Student: What surface does the binder cover on our target, the immunoglobulin super DCC subclass member from Perkinsus?

The target sequence is MRFLVDALVATLVAADSACTAKDKTIMANDHFPGVLWQCSKDALAFPKLIIPTCLNTDCGLSKGCGECFGDFGQCGLQCVNQCLKTPSSDDCRTCMDKHGCNKPLLKCTGLDKLFPAPTKKYSKCL

The starting minibinder, 85 residues long, is NNLSKAERKKLKKQLKKLMKKLQILAKKTMKAIENGEADEELEEEAEAIEAEYDQAMAGASDPGEMAEEVKEGIEAIKIILRFLQ

Here is the predicted structure of the unmutated complex.
């Protein structure tokens, strides 16, 4: 019975989201939003190419999970004016909601809610 | 496809060069957005990069992953340039 339940849980996680339980622990790191901010700025014109590798290198996030954030960064290019300097601003949040960037991130990652917007950039997770 | 091994290697080198140009242009554009400064030359640079991409891709039947990435980078530049008008 445990084998079947474990297999079903693993199948549901793989089908519903790209982020593992280990990835969710990494995303809960206090530095993670700041690393995402740094990775997103470093990605410039290539968020889908660069952000997954950057998050893998700096926080150990799996590549599949990091692709969720690559897509998020690509969508977020529409909000550069509002988000570039102040990702914690209401203007940034409103713009990201207007362009529908947040809901696909939650679905892709399996997070229940967005983590707080960063106020500092970091180079690595703790 | 109809590209030889040598032709595909040459195309890859051209695409890598375009990716570097796009990153430099993106950095300039984001800096201009941060400073609230207009810069008409940035749009001209983007147009030149797109023209170079179109010329490099002329006759290619299979774009490959790197060609798709460069195309996405060109679209990214166009999006962020809208903030400078």
């Amino acid at each position: 019975m445990r084998f079947l339940v474990d297999a079903l849980v693993a199948t549901l996680v793989a089908a519903d989201s790209a982020c593992t339980a280990k990835d969710k622990t990494i995303m809960a790191n206090d530095h993670f939003p700041g690393v995402l901010w740094q990775c997103s700025k470093d990605a410039l014109a290539f968020p889908k190419l660069i952000i997954p590798t950057c998050l893998n290198t700096d926080c150990g996030l799996s590549k599949g999970c990091g692709e969720c954030f690559g897509d998020f960064g690509q969508c977020g290019l529409q909000c550069v004016n509002q988000c570039l300097k102040t990702p914690s601003s209401d203007d940034c949040r409103t713009c990201m909601d207007k362009h529908g960037c947040n809901k696909p991130l939650l679905k892709c990652t399996g997070l229940d809610k967005l983590f707080p917007a960063p106020t500092k950039k970091y180079s690595k997770c703790l | 496809n109809n590209l030889s091994k040598a032709e595909r290697k040459k195309l890859k080198k051209q695409l890598k060069k375009l990716m570097k140009k796009l990153q430099i242009l993106a950095k300039k554009t984001m800096k201009a957005i941060e400073n609230g400064e207009a810069d008409e030359e940035l749009e001209e640079e983007a147009e030149a990069i797109e023209a170079e991409y179109d010329q490099a891709m002329a006759g290619a039947s299979d774009p490959g992953e790197m060609a798709e990435e460069v195309k996405e980078g060109i679209e990214a530049i166009k999006i962020i340039l809208r903030f400078l008008q």

Tutor: It covers a hydrophobic target loop, Leu44, Ala45 and Phe46, and a helical patch bearing Leu77, Val80 and Leu84, with lysines nearby. The binder meets them with helices 1 and 3. All structures and outcomes here are computed rather than measured, so real binding may differ.

Student: Does binding survive Q23S intact?

Tutor: No, it is predicted to weaken sharply. On binder helix 1, Gln23 hydrogen-bonds to the target backbone at Ala43 and Ala45 and rests against Leu44 and Phe46. Serine is probably too short to reach, and the variant has no reliable placement.

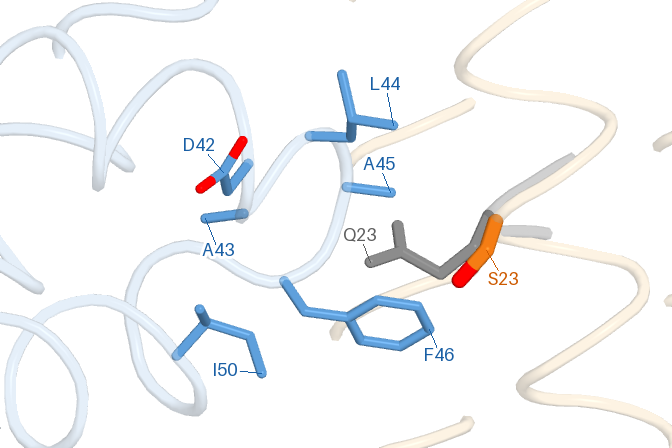
Q23S beside target Ala43 to Phe46, with the old side chain gray, the new one orange and target residues blue. Throughout, dashed lines are the polar contacts of just the one model drawn; the description keeps to bonds found in a majority of the models.

Student: Can the I79H variant out-bind the running best, still our starting design?

Tutor: No, it falls far short in the prediction. Binder Ile79, on helix 3, leans on target Leu77. The more polar histidine may suit that leucine poorly, though no dependable complex emerges.

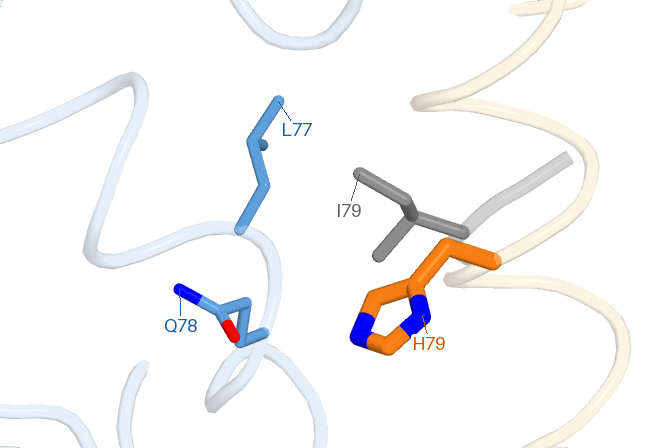
I79H beside target Leu77 and Gln78.

Student: Does Q23V cost us anything in binding?

Tutor: Yes, much of the predicted binding is lost, and the docking becomes uncertain. Valine's side chain cannot replace glutamine's hydrogen bonds to the target backbone.

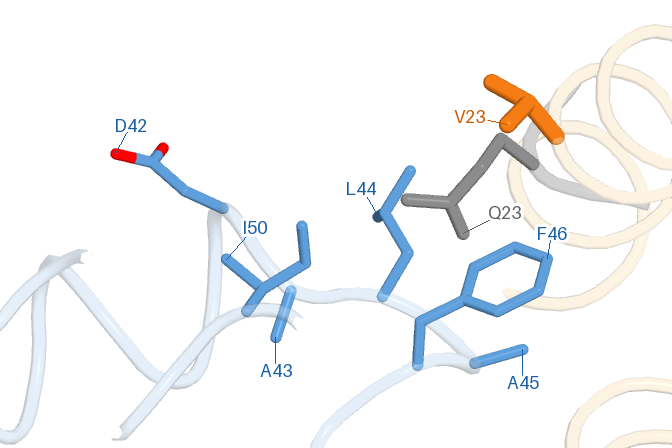
Q23V beside target Ala43 to Phe46.

Student: What verdict would you give I33L?

Tutor: Unfavourable; modelled binding drops steeply. Binder Ile33, on helix 1, only grazes target Val80 and Asn81, yet leucine leaves no trustworthy pose. Such light contacts don't explain so large a loss.

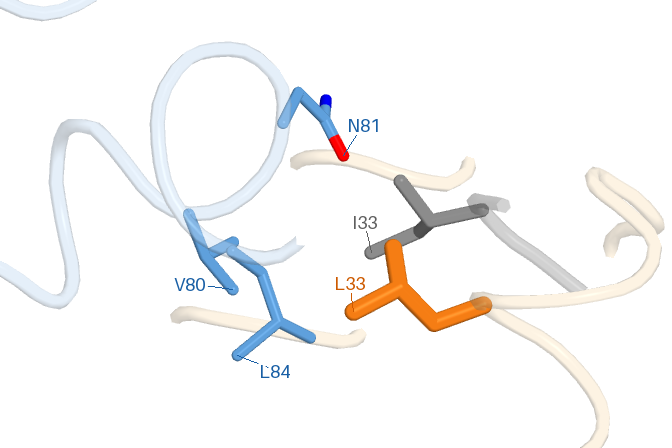
I33L near target Val80, Asn81 and Leu84.

Student: Does binding survive A76I intact?

Tutor: No, it is expected to weaken greatly, with no settled placement. Binder Ala76, on helix 3, sits against target Ala45, and a bulky, branched isoleucine may crowd that loop.

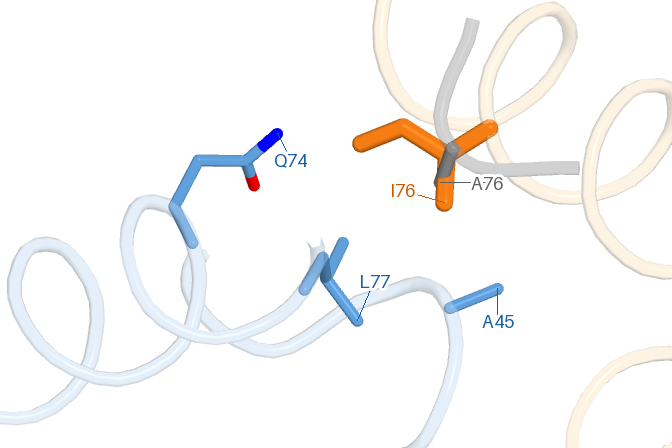
A76I among target Ala45, Gln74 and Leu77.

Student: Can the Q23M variant out-bind the running best?

Tutor: No, its computed binding falls far short, and its pose is doubtful. Methionine has roughly glutamine's reach but lacks the amide, which suggests that length alone cannot hold the target loop.

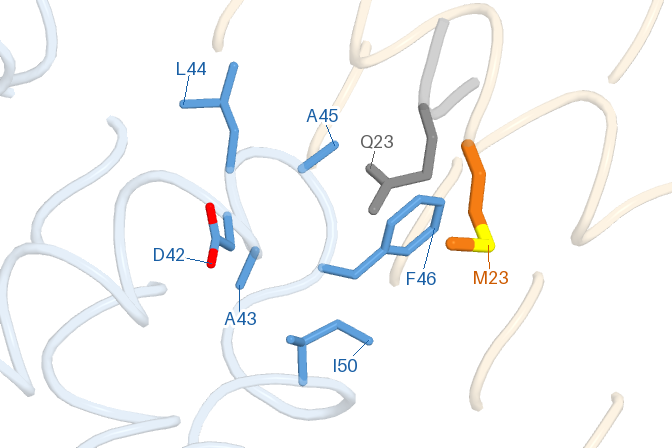
Q23M beside target Ala43 to Phe46.

Student: Does A76L cost us anything?

Tutor: Yes, a great deal of predicted binding, and no convincing complex remains. Leucine branches farther out than isoleucine, but it too may be more hydrocarbon than fits beside target Ala45.

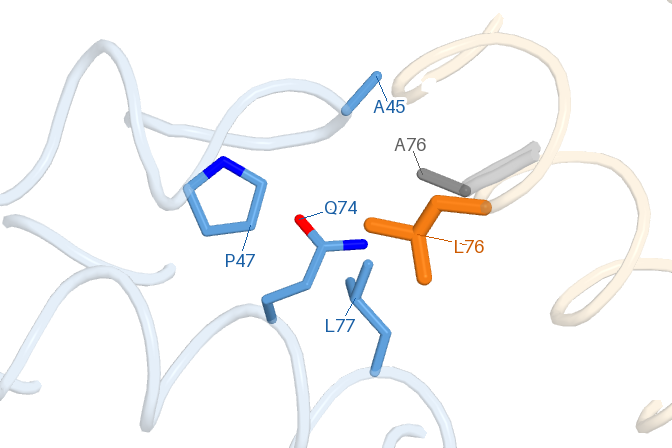
A76L laid onto the earlier design's pose, near target Ala45, Pro47, Gln74 and Leu77.

Student: What is your verdict on M30Q?

Tutor: Unfavourable; expected binding plunges, leaving the pose unresolved. Binder Met30, on helix 1, lies against target Leu44, Val80 and Leu84, bridging loop and helix. A polar amide is probably costly to bury in that oily patch.

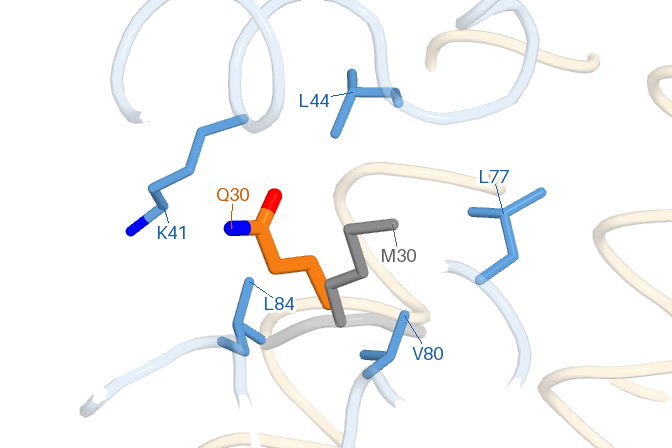
M30Q laid onto the earlier design's pose, near target Leu44, Val80 and Leu84.

Student: Does binding survive I80L intact?

Tutor: Yes, and it is predicted to improve. On binder helix 3, Ile80 only brushes target Leu77 and Val80, whereas leucine settles against that valine. Moving the branch outward seems to improve the fit, although binder Ile77 eases away from target Ala45. This variant becomes the running best.

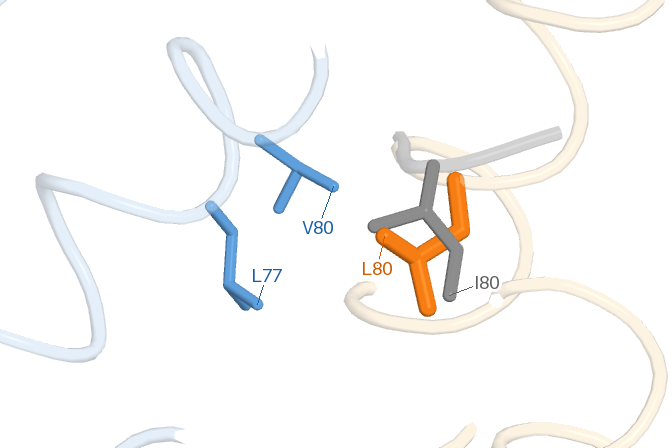
I80L beside target Leu77 and Val80.

Student: Can adding M19K out-bind that running best?

Tutor: No, it falls far short in the model, without a reliable pose. Binder Met19, on helix 1, covers target Phe46. Lysine is similarly long, but its charge probably makes it a poor partner for the ring here.

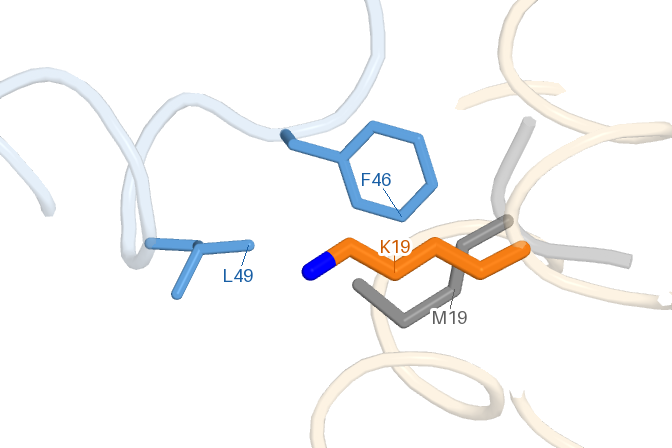
M19K near target Phe46 and Leu49.

Student: Does L80V cost us any binding?

Tutor: Yes, the predicted loss is large and the docking uncertain. The shorter side chain presumably cannot reach target Val80 as binder Leu80 does, so leucine stays.

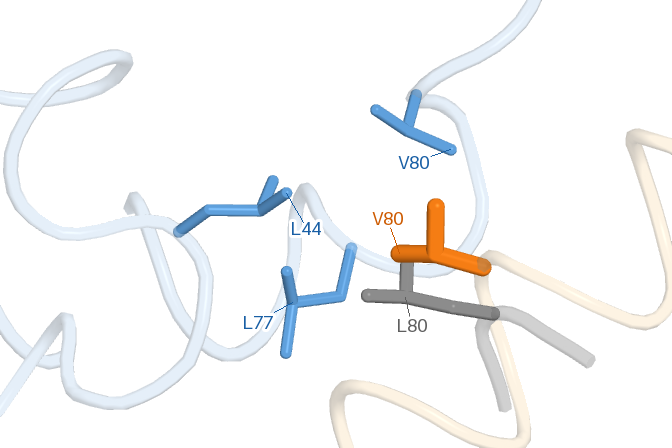
L80V near target Leu44, Leu77 and Val80.

Student: What verdict would you give I77V?

Tutor: Favourable; computed binding goes up. On binder helix 3, Ile77 and its smaller replacement alike just skim target Ala45, so the contacts don't explain the gain. The substitution joins I80L in the running best.

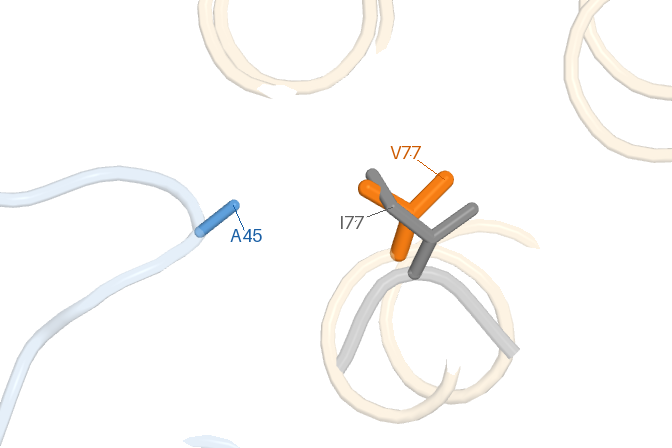
I77V beside target Ala45.

Student: Does binding survive Q23V on this new background?

Tutor: No, it again weakens severely in the prediction, with no dependable placement. The gains on helix 3 apparently cannot make up for the hydrogen bonds of binder Gln23.

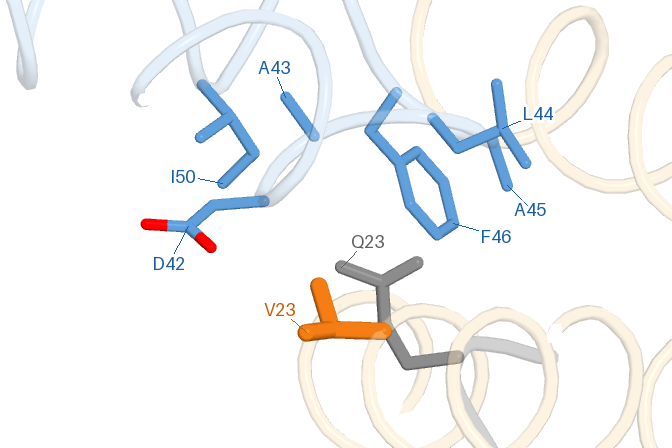
Q23V with target Ala43 to Phe46.

Student: Can the A26W variant out-bind the running best?

Tutor: No, it is expected to fall far short. Binder Ala26, on helix 1, nestles against target Leu44 and Ala45. Tryptophan keeps those contacts and reaches target Leu77, while binder Met30 and Phe83 gain contact with target Val80. But binder Gln23 loses its backbone hydrogen bonds, and Met30 leaves target Leu44. The large ring seems to wedge the loop away, costing more than the added packing repays.

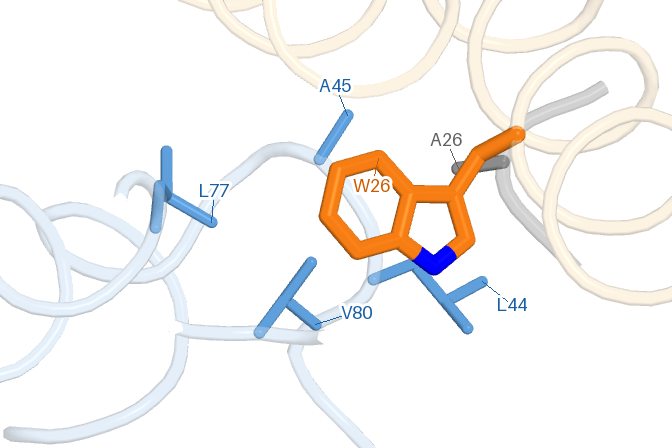
A26W among target Leu44, Ala45, Leu77 and Val80.

Student: Does E72Q cost us anything?

Tutor: No real cost; predicted binding holds about level. Binder Glu72, on helix 3, forms a salt bridge with target Lys48, while neutral glutamine makes only glancing contact with that lysine and target Ala45. The bridge may be worth little because water competes for the charges. The running best keeps Glu72.

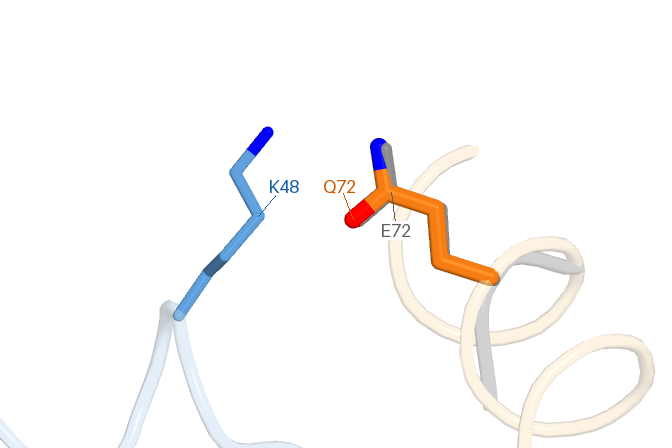
E72Q beside target Lys48.

Student: And your verdict on A76N?

Tutor: Favourable; modelled binding rises. Where alanine simply rests on target Ala45, asparagine hydrogen-bonds to that residue's backbone and to target Gln74, and lies against target Leu77. Unlike isoleucine or leucine, it offers these polar groups a partner, which probably pays for its size. A76N enters the running best.

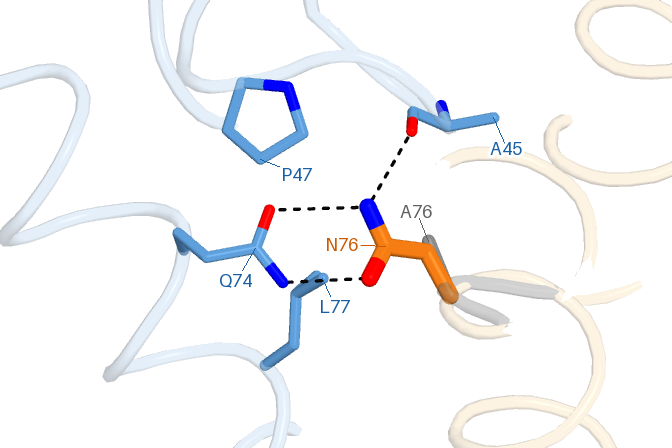
A76N among target Ala45, Gln74 and Leu77.

Student: Does binding survive F83Q intact?

Tutor: Yes, essentially intact in the prediction. Binder Phe83, on helix 3, lies across target Gln78, Val80 and Asn81. Glutamine still touches Gln78 and hydrogen-bonds to the target backbone at Leu77, Val80 and Asn81. Binder Ile33 and Ile79 gain contact with target Asn81 and Gln78 respectively, while binder Met30 loses target Leu84. The trade looks even, and Phe83 stays.

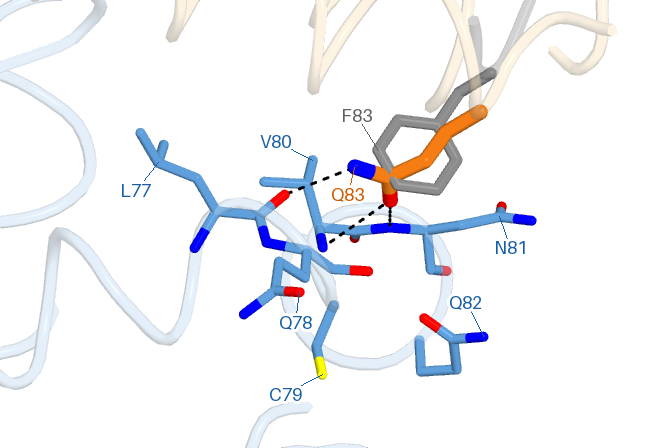
F83Q beside target Leu77 to Gln82.

Student: Can the Q23K variant out-bind the running best?

Tutor: No, its computed binding falls far short. Lysine still touches target Phe46 but lacks glutamine's backbone hydrogen bonds. Binder Ala26 loses target Ala45 and binder Lys27 loses target Leu44, although binder Asn76 gains packing against Ala45. A charged amine seems no substitute for the amide.

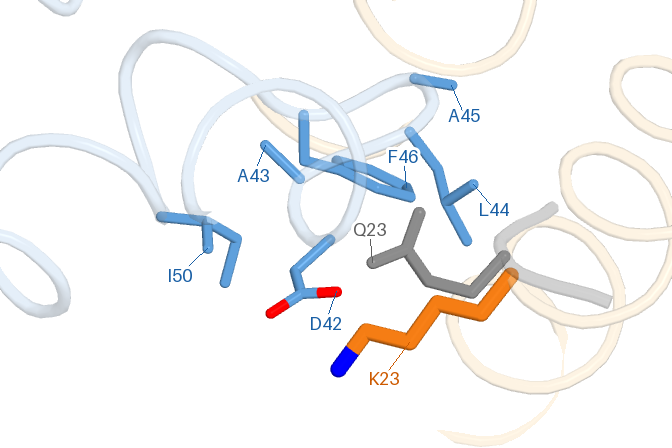
Q23K beside target Ala43 to Phe46.

Student: Does N76M cost us anything in binding?

Tutor: Yes, the expected loss is heavy, with no credible pose. Methionine cannot reproduce asparagine's hydrogen bonds to target Ala45 and Gln74, and it probably crowds the site like the other large hydrophobic residues.

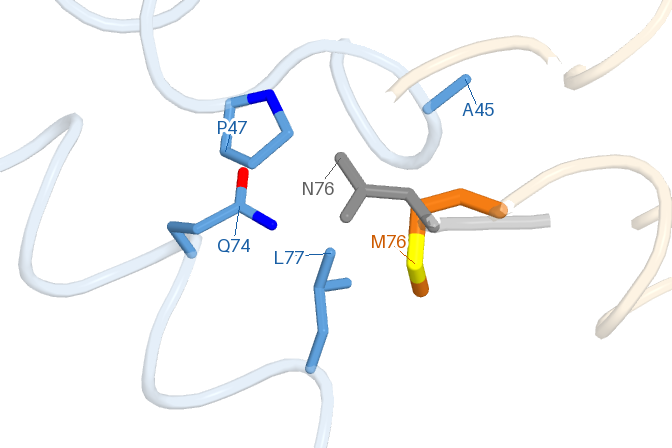
N76M among target Ala45, Gln74 and Leu77.

Student: Which design is best overall?

Tutor: The one carrying I80L, I77V and A76N, which is predicted to bind far better than the start.

Its sequence is NNLSKAERKKLKKQLKKLMKKLQILAKKTMKAIENGEADEELEEEAEAIEAEYDQAMAGASDPGEMAEEVKEGIENVKILLRFLQ

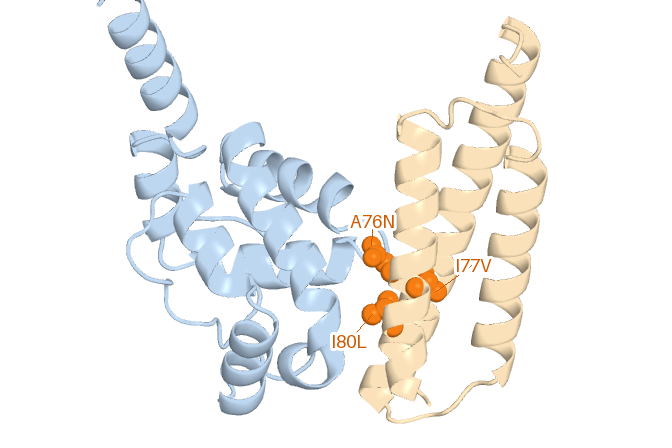
The whole final complex, with the target pale blue, the binder pale orange and the side chains that differ from the start as orange spheres.

Student: So what does this target want from a binder?

Tutor: The predictions favour amides that reach the backbone in and beside its loop: binder Gln23 to target Ala43 and Ala45, and binder Asn76 to target Ala45, with a further bond to target Gln74. Around these they favour well-fitted hydrophobic side chains: binder Met19 on target Phe46, binder Met30 between target Leu44 and Leu84, binder Ile79 on target Leu77, and binder Ile33 and Leu80 on target Val80.

On the binder, the smaller Ala26 and Val77 are preferred, while positions 72 and 83 tolerate glutamine. The predictions argue against replacing Gln23, putting hydrophobic bulk at 26 or 76, or bringing polar groups to 19, 30 or 79. Shape matters too: they favour isoleucine over leucine at 33, but leucine over isoleucine or valine at 80.